Biochemist: The target is a TRAM domain-containing protein from Hyphomicrobiales, possibly just one domain of it.

Target sequence: MTFNNSPMIGEVIRLTPNGAVIRPEGLATNRGNFAHNSCFLHGKAEVGAVVEFTPYRTPNRRHLALNVRVLTVEQVEARRCLG

Starting nanobody, numbered sequentially: QVQLVESGGGLVQAGGSLRLSCAASGATGNIIYYTWFRQAPGKEREFVAAVLVVDGMPTYLPSVKGRFTISRDNAKNTVYLQMSSLKPEDTAVYYCGGLVLDPDGGGGVSHYWGQGTQVTVSS

Co-folded model of the target and the binder:
Amino acid sequence: MTFNNSPMIGEVIRLTPNGAVIRPEGLATNRGNFAHNSCFLHGKAEVGAVVEFTPYRTPNRRHLALNVRVLTVEQVEARRCLG
Amino acid sequence: QVQLVESGGGLVQAGGSLRLSCAASGATGNIIYYTWFRQAPGKEREFVAAVLVVDGMPTYLPSVKGRFTISRDNAKNTVYLQMSSLKPEDTAVYYCGGLVLDPDGGGGVSHYWGQGTQVTVSS
Repeated sequence: MTFNNSPMIGEVIRLTPNGAVIRPEGLATNRGNFAHNSCFLHGKAEVGAVVEFTPYRTPNRRHLALNVRVLTVEQVEARRCLG
Repeated sequence: QVQLVESGGGLVQAGGSLRLSCAASGATGNIIYYTWFRQAPGKEREFVAAVLVVDGMPTYLPSVKGRFTISRDNAKNTVYLQMSSLKPEDTAVYYCGGLVLDPDGGGGVSHYWGQGTQVTVSS
């Protein structure tokens, strides 16, 4: 079975020395996805930043965030306009 | 532990092409994600391209999309950046990065950089 790696939207909820923890939107879950600093393609990690990211689940079921892009207010609004 | 070594940089005229290579050695079976970044003097490091190993899906900086192609040779543990239609603003040191699952399977990750390779595009 292939795990779905389609991009998701989330919010940075905590910073760590090596990266950030991102809470995905639209999932009923308390778990965060960890983004290493090297996975930020655009923008700076700040608590409260809204990001687009590619989810990745490791073999031991930990959740990472790759290809992280910090979105502008306009980009967030554009992605939520269907709602 | 993983080592990454870039090669293929050089001097090229605008409009020209170069192919960069990033050879990985060591515990390469745990690399899940490769990146290319670049840094010009006096500027911040800039993302160029990435590839996710599991599905080969590439991601590009918008200004290089259509001109640069990231690819991988599974048999050689080597990532390439094919650069075409080069412009003076592409002048930079190009760095290969690799995100590696820790070998004990504990879910941690480590990141490794290569030494960089200089690309200079003259007009």

Structural biologist: Every structure and change in binding here is computed, not measured.

Biochemist: The binder's Tyr33, in CDR1, packs against target Cys39, Leu66 and Asn67, and hydrogen-bonds to Asn67. Would swapping in Y33I be an upgrade?

Structural biologist: No, a large predicted downgrade, with no reliable binding pose. Isoleucine lacks both the ring and the hydroxyl, so it probably cannot replace that packing and bonding.

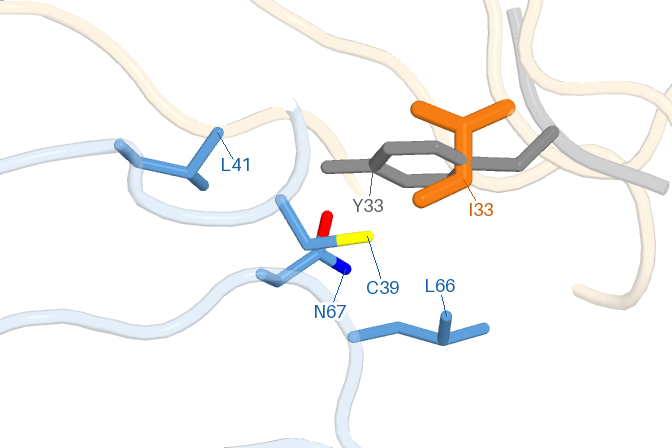
Y33I beside target Cys39, Leu41, Leu66 and Asn67, with the old side chain gray, the new one orange and the target blue. Only one of the repeated predictions is pictured each time, with dashes for its possible hydrogen bonds; only those that persist from model to model count as bonds in the text.

Biochemist: Take I32R and Y33H in CDR1, with G105N and G106Q in CDR3. Ile32 touches target Tyr56, Tyr33 holds the Asn67 patch, and the glycine backbones hydrogen-bond to target Asn60 and Arg62, respectively. Is that an improvement?

Structural biologist: No, a large predicted regression, without a convincing pose. Polar replacements may spoil CDR1's packing, but no single mutation can be blamed.

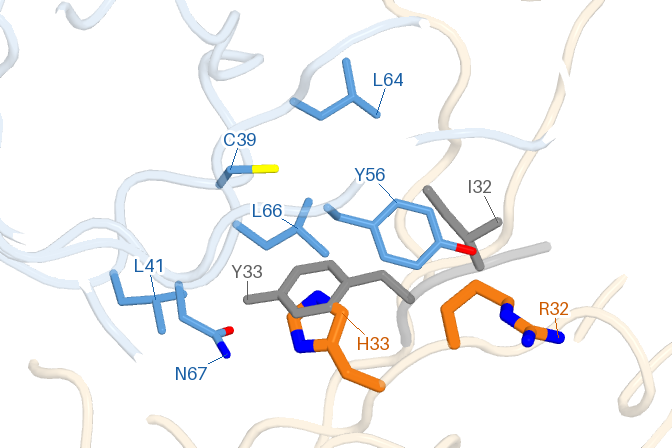
Y33H and I32R near target Tyr56, Leu66 and Asn67.

Biochemist: His111, in CDR3, rests on target His36 and Ser38. Can H111F out-bind the starting design?

Structural biologist: Yes, it is predicted to, and it becomes the best design so far. Phe111 keeps both partners, while binder Leu99 gains target Cys39 and binder Val109 loses target His36. A less polar ring may simply be easier to bury there.

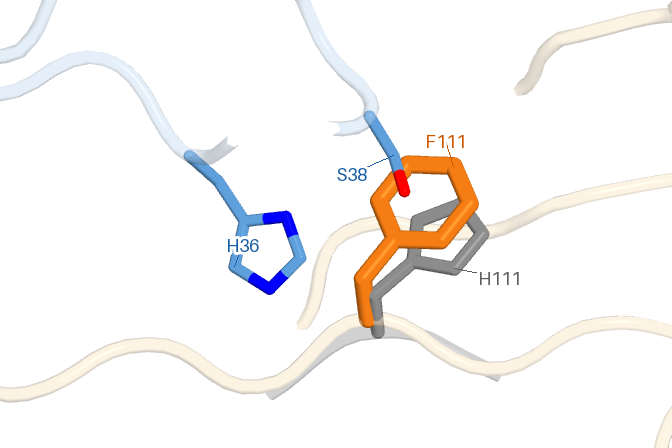
H111F beside target His36 and Ser38.

Biochemist: Leu52, in CDR2, lies against target Tyr56. L52D: good idea or bad?

Structural biologist: Bad idea. Predicted binding drops sharply, and no dependable pose emerges. Burying a charge against that aromatic ring is probably costly.

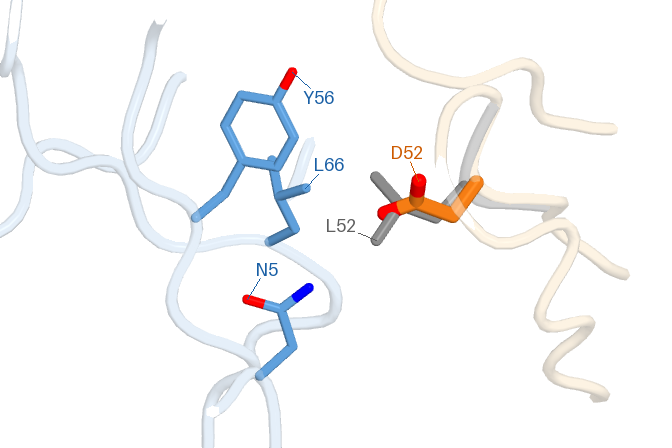
L52D laid onto the earlier pose, near target Asn5, Tyr56 and Leu66.

Biochemist: Suppose we combine Y33W and G107D. Tyr33 still holds target Cys39, Leu66 and Asn67, and the backbone of Gly107, in CDR3, bonds to target Arg62. An upgrade?

Structural biologist: Yes, a predicted upgrade, and both mutations carry forward. Trp33 covers target Ser38, Cys39, Leu41 and Leu66 and still hydrogen-bonds to Asn67. Asp107 bonds to target Asn18 and packs against Phe34. The broader ring and the new polar contact could each help.

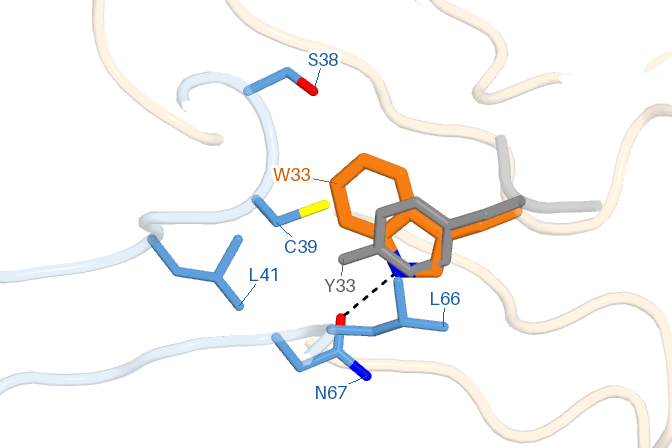
Y33W among target Ser38, Cys39, Leu41, Leu66 and Asn67.

Biochemist: Do W33N, L52W, D55S and G106N improve things? Trp33 covers that patch, Leu52 touches target Asn5 and Tyr56, CDR2's Asp55 grazes Asn5, and Gly106's backbone bonds to target Arg62.

Structural biologist: No, the prediction is a steep regression. Trp52 adds target Thr54 and Leu66, Ser55 brushes Phe3, and Asn106 keeps the backbone bond. But Asn33 has no lasting contact, which plausibly outweighs any gain.

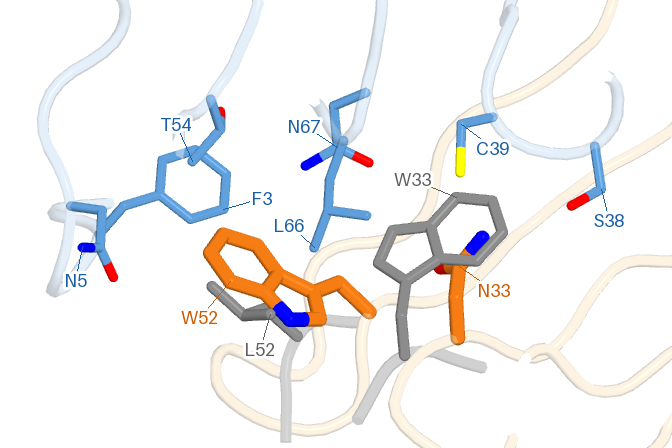
L52W and W33N near target Asn5, Cys39, Thr54 and Leu66.

Biochemist: Within CDR3, Leu99 touches target His36, Phe111 touches His36 and Ser38, Gly105's backbone bonds to Arg62, and Gly108 skims it. Can L99V, G105A, G108K and F111L together beat the best design so far?

Structural biologist: No, they fall far short in the prediction. Val99, Ala105 and Lys108 make no stable contacts, and Leu111 keeps only target Ser38. The pose shifts, and Trp33 loses much of its patch. Smaller side chains around target His36 may leave the loop poorly seated.

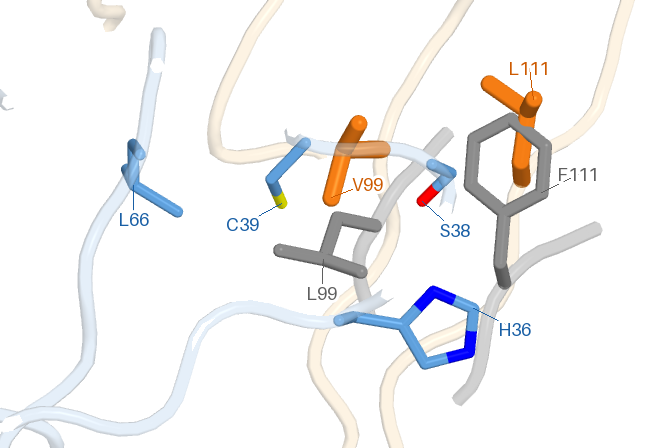
F111L and L99V near target His36, Ser38 and Cys39.

Biochemist: What about W33L, T59K, L101F and D107Y? Trp33 covers its patch, CDR2's Thr59 touches target Leu41, CDR3's Leu101 touches Thr58 and Pro59, and Asp107 meets Asn18 and Phe34. Good idea or bad?

Structural biologist: Bad, with much weaker predicted binding. Lys59 adds target Asn67, Phe101 adds Asn60, and Tyr107 packs on Thr16, Val21 and Phe34. Yet Leu33 hardly reaches the target, and the bonds to Asn18 and Arg62 disappear. Extra packing apparently cannot repay those losses.

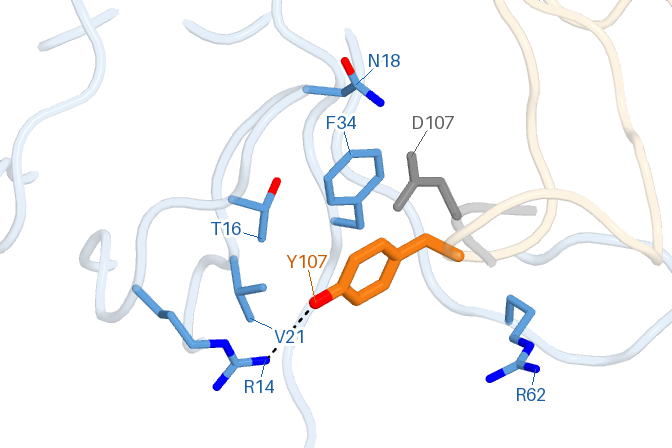
D107Y near target Thr16, Asn18, Val21 and Phe34.

Biochemist: Suppose L99R replaces the leucine lying against target His36. Would that be an upgrade?

Structural biologist: No, a major predicted downgrade, with no trustworthy pose. Arginine is probably too long and too charged for that space.

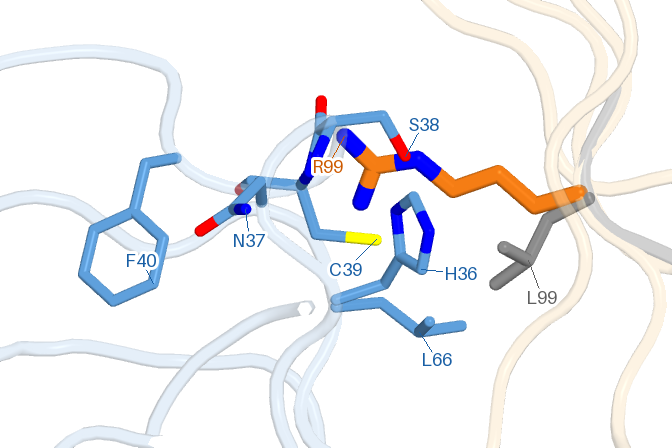
L99R laid onto the earlier pose, near target His36, Ser38 and Cys39.

Biochemist: Leu101 packs against target Thr58 and Pro59. Is L101H an improvement?

Structural biologist: No, a large computed regression. His101 keeps both and adds a hydrogen bond to target Asn60, but Trp33 loses target Ser38, Leu41 and its Asn67 bond. A local gain seems to unsettle the fit elsewhere.

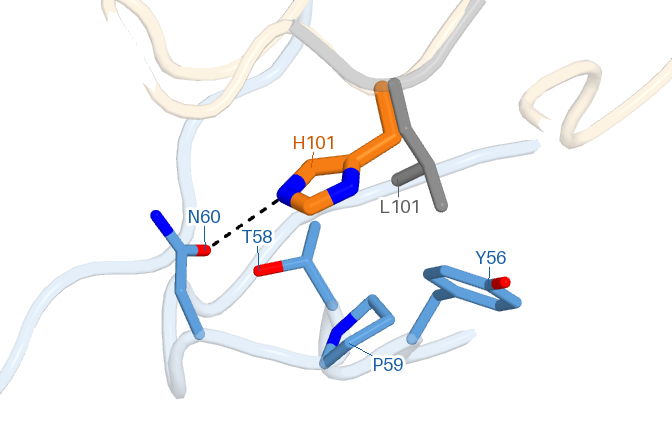
L101H beside target Thr58, Pro59 and Asn60.

Biochemist: Ile32 rests on target Tyr56. Can I32L out-bind the best design so far?

Structural biologist: No, it is predicted to fall far short. Leu32 still touches Tyr56, but neighboring Trp33 loses the same three contacts, despite new hydrogen bonds from CDR2. Isoleucine's branching near the backbone may help position CDR1.

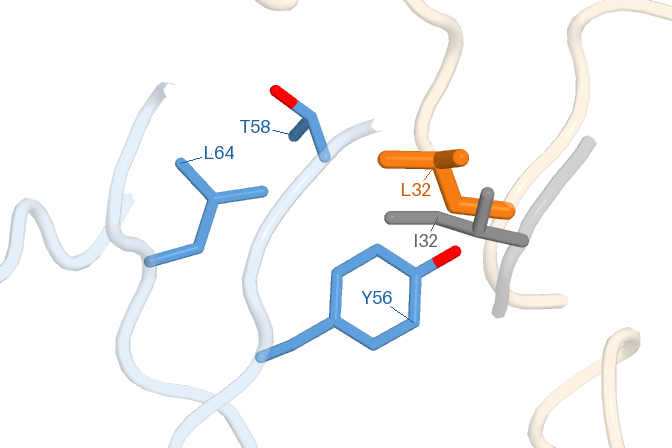
I32L near target Tyr56, Thr58 and Leu64.

Biochemist: Consider N30S, W33S, P103D and G106P. CDR1's Asn30 has no regular partner, Trp33 covers its patch, CDR3's Pro103 grazes target Asn60 and Arg62, and Gly106's backbone bonds to Arg62. Good idea or bad?

Structural biologist: Bad idea; predicted binding drops. Asp103 packs on target Asn60, and both it and Pro106 make backbone bonds to Arg62. Neither serine engages the target, and Leu52 trades target Asn5 and Tyr56 for Leu66. Losing the tryptophan is the likeliest cost.

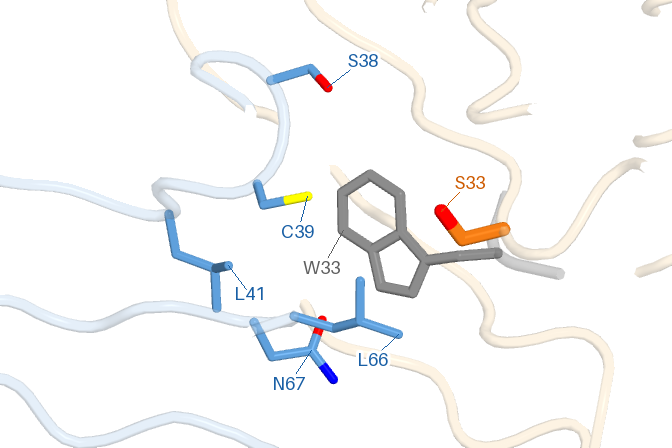
W33S near target Cys39, Leu41, Leu66 and Asn67.

Biochemist: Suppose we pair L99V with G108A, where Leu99 touches target His36 and Gly108 skims Arg62. An upgrade?

Structural biologist: No, a severe predicted downgrade, without a credible pose. Valine may be too short, or the loop may need glycine's flexibility. This pair cannot tell us which.

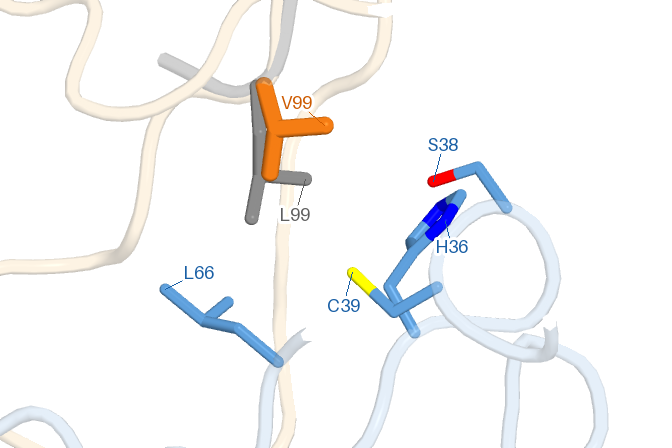
L99V laid onto the earlier pose, near target His36, Ser38 and Cys39.

Biochemist: Does L101K, replacing the leucine on target Thr58 and Pro59, improve binding?

Structural biologist: No, it regresses badly in the prediction, and no pose is reliable. A charge probably suits that contact poorly, especially with target Arg62 nearby.

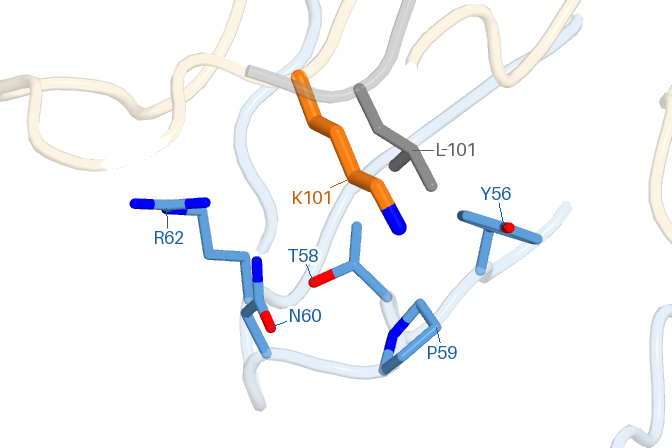
L101K near target Thr58, Pro59 and Arg62.

Biochemist: Can L99F, putting a ring where leucine meets target His36, beat the best design so far?

Structural biologist: No, it falls far short, with no convincing predicted pose. Being hydrophobic seems insufficient here; the space probably needs leucine's size and shape.

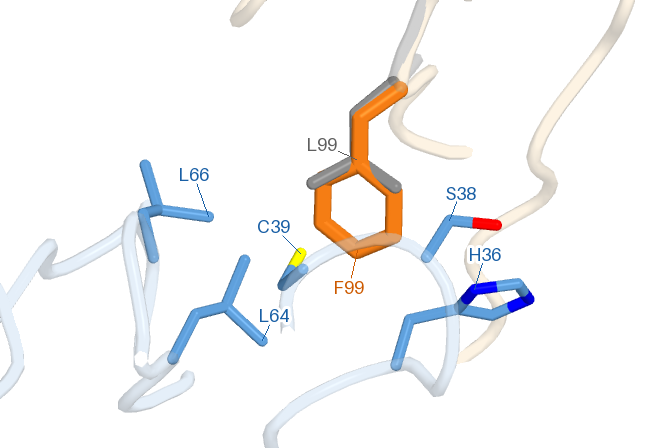
L99F near target His36, Cys39, Leu64 and Leu66.

Biochemist: And L101N, again at the contact with target Thr58 and Pro59: good idea or bad?

Structural biologist: Bad idea; expected affinity falls steeply. Asn101 keeps only Thr58, and Trp33 loses target Ser38, Leu41 and Leu66. Leucine's nonpolar packing may steady the whole binding orientation.

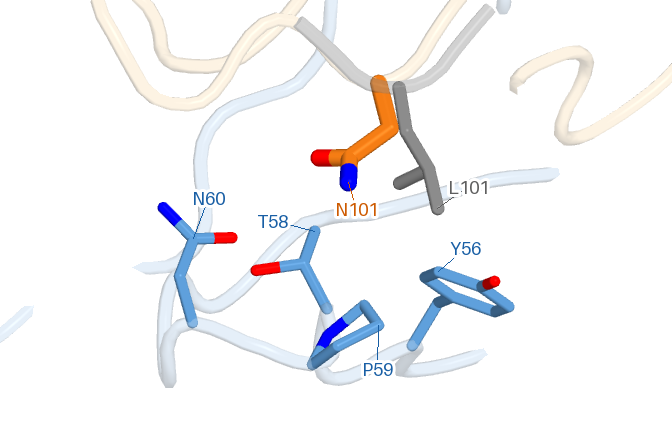
L101N near target Thr58, Pro59 and Asn60.

Biochemist: Suppose we combine L52I, V54R, P103D and G106P. In CDR2, Leu52 touches target Asn5 and Tyr56, and Val54 grazes Asn5. Pro103 skims target Asn60 and Arg62, and Gly106's backbone bonds to Arg62. An upgrade?

Structural biologist: Yes, a predicted upgrade, and all four carry forward. Ile52 packs on target Thr54, Tyr56 and Leu66, Arg54 on Tyr56, and Asp103 on Asn60, while Pro106 keeps the backbone bond. Fuller packing around Tyr56 or a stiffer CDR3 could explain it. The same CDR3 pair appeared alongside W33S, which strengthens the suspicion that losing tryptophan hurt that design.

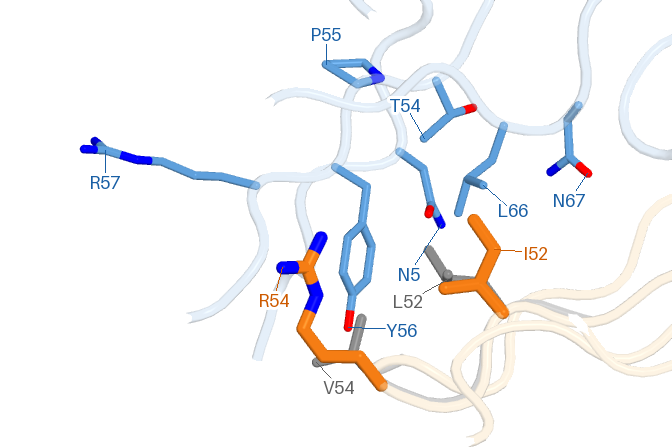
L52I and V54R near target Thr54, Tyr56 and Leu66.

Biochemist: Gly105's backbone hydrogen-bonds to target Arg62. Is G105Y an improvement?

Structural biologist: No; predicted binding is about the same, so glycine stays. Tyr105 only brushes Arg62. Binder Asp103 gains a salt bridge to that arginine and Arg54 a bond to target Asn5, but Leu101 loses target Pro59 and Asp107 its Asn18 bond. The changes seem to cancel.

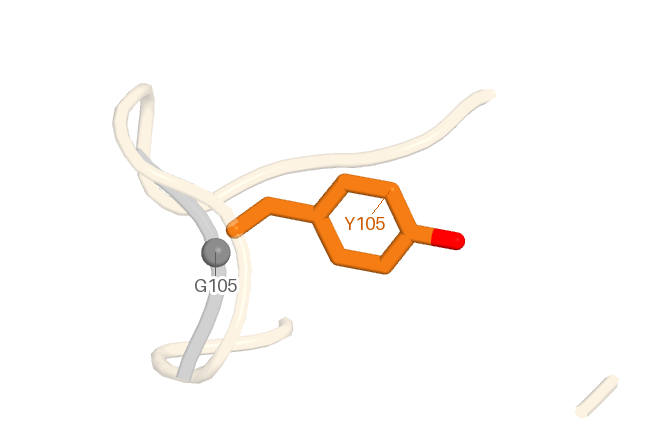
G105Y, with no target residue close enough to be drawn.

Biochemist: Trp33 covers the patch around target Cys39, and Asp55 now touches target Phe3. Can W33I with D55M out-bind the best design so far?

Structural biologist: No, the prediction puts it far behind. Ile33 merely grazes target Asn67, Met55 packs on Asn5, and Ile52 loses Thr54. As with Y33I, the missing ring is the likely problem.

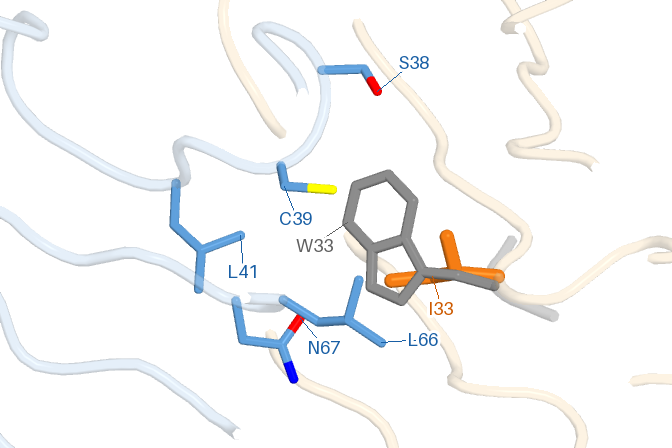
W33I near target Cys39, Leu41, Leu66 and Asn67.

Biochemist: Which design comes out best overall?

Structural biologist: The one carrying Y33W, L52I, V54R, P103D, G106P, G107D and H111F. It is predicted to bind far better than the start, with a confidently modelled interface.

Final sequence: QVQLVESGGGLVQAGGSLRLSCAASGATGNIIWYTWFRQAPGKEREFVAAVIVRDGMPTYLPSVKGRFTISRDNAKNTVYLQMSSLKPEDTAVYYCGGLVLDDDGPDGVSFYWGQGTQVTVSS

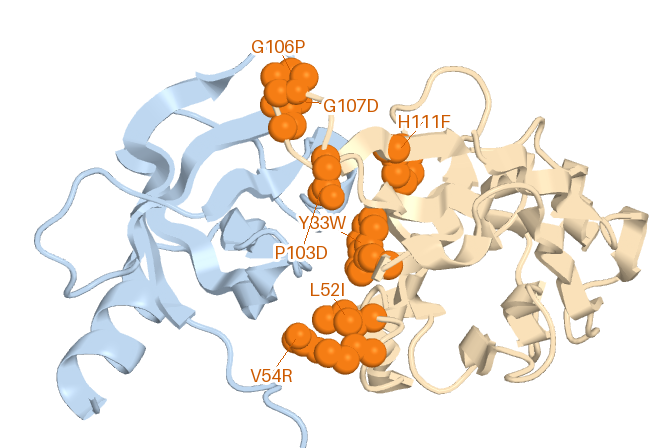
The final complex, with the target pale blue, the binder pale orange and the mutated side chains as orange spheres.

Biochemist: So what does this target want from a binder?

Structural biologist: The predictions favor a large aromatic at binder position 33, able to cover target Cys39 and Leu66 and hydrogen-bond to Asn67. Tryptophan also reaches Ser38 and Leu41. Around target Tyr56, they favor isoleucine at 32 and a branched hydrophobic residue at 52. In CDR3, they favor Leu99 and Phe111 against target His36, and Leu101 against Thr58 and Pro59.

Binder Arg54, Asp103, Pro106 and Asp107 fit well, though each arrives with other mutations, so their separate value is uncertain. Position 105 tolerates tyrosine without benefit.

The predictions argue against smaller or nonaromatic residues at 33, charges at 52, 99 or 101, and neutral polar replacements at 101. Even conservative swaps at 32 and 99 fare poorly, and a new contact appears to be worth little if it loosens Trp33's hold on the target.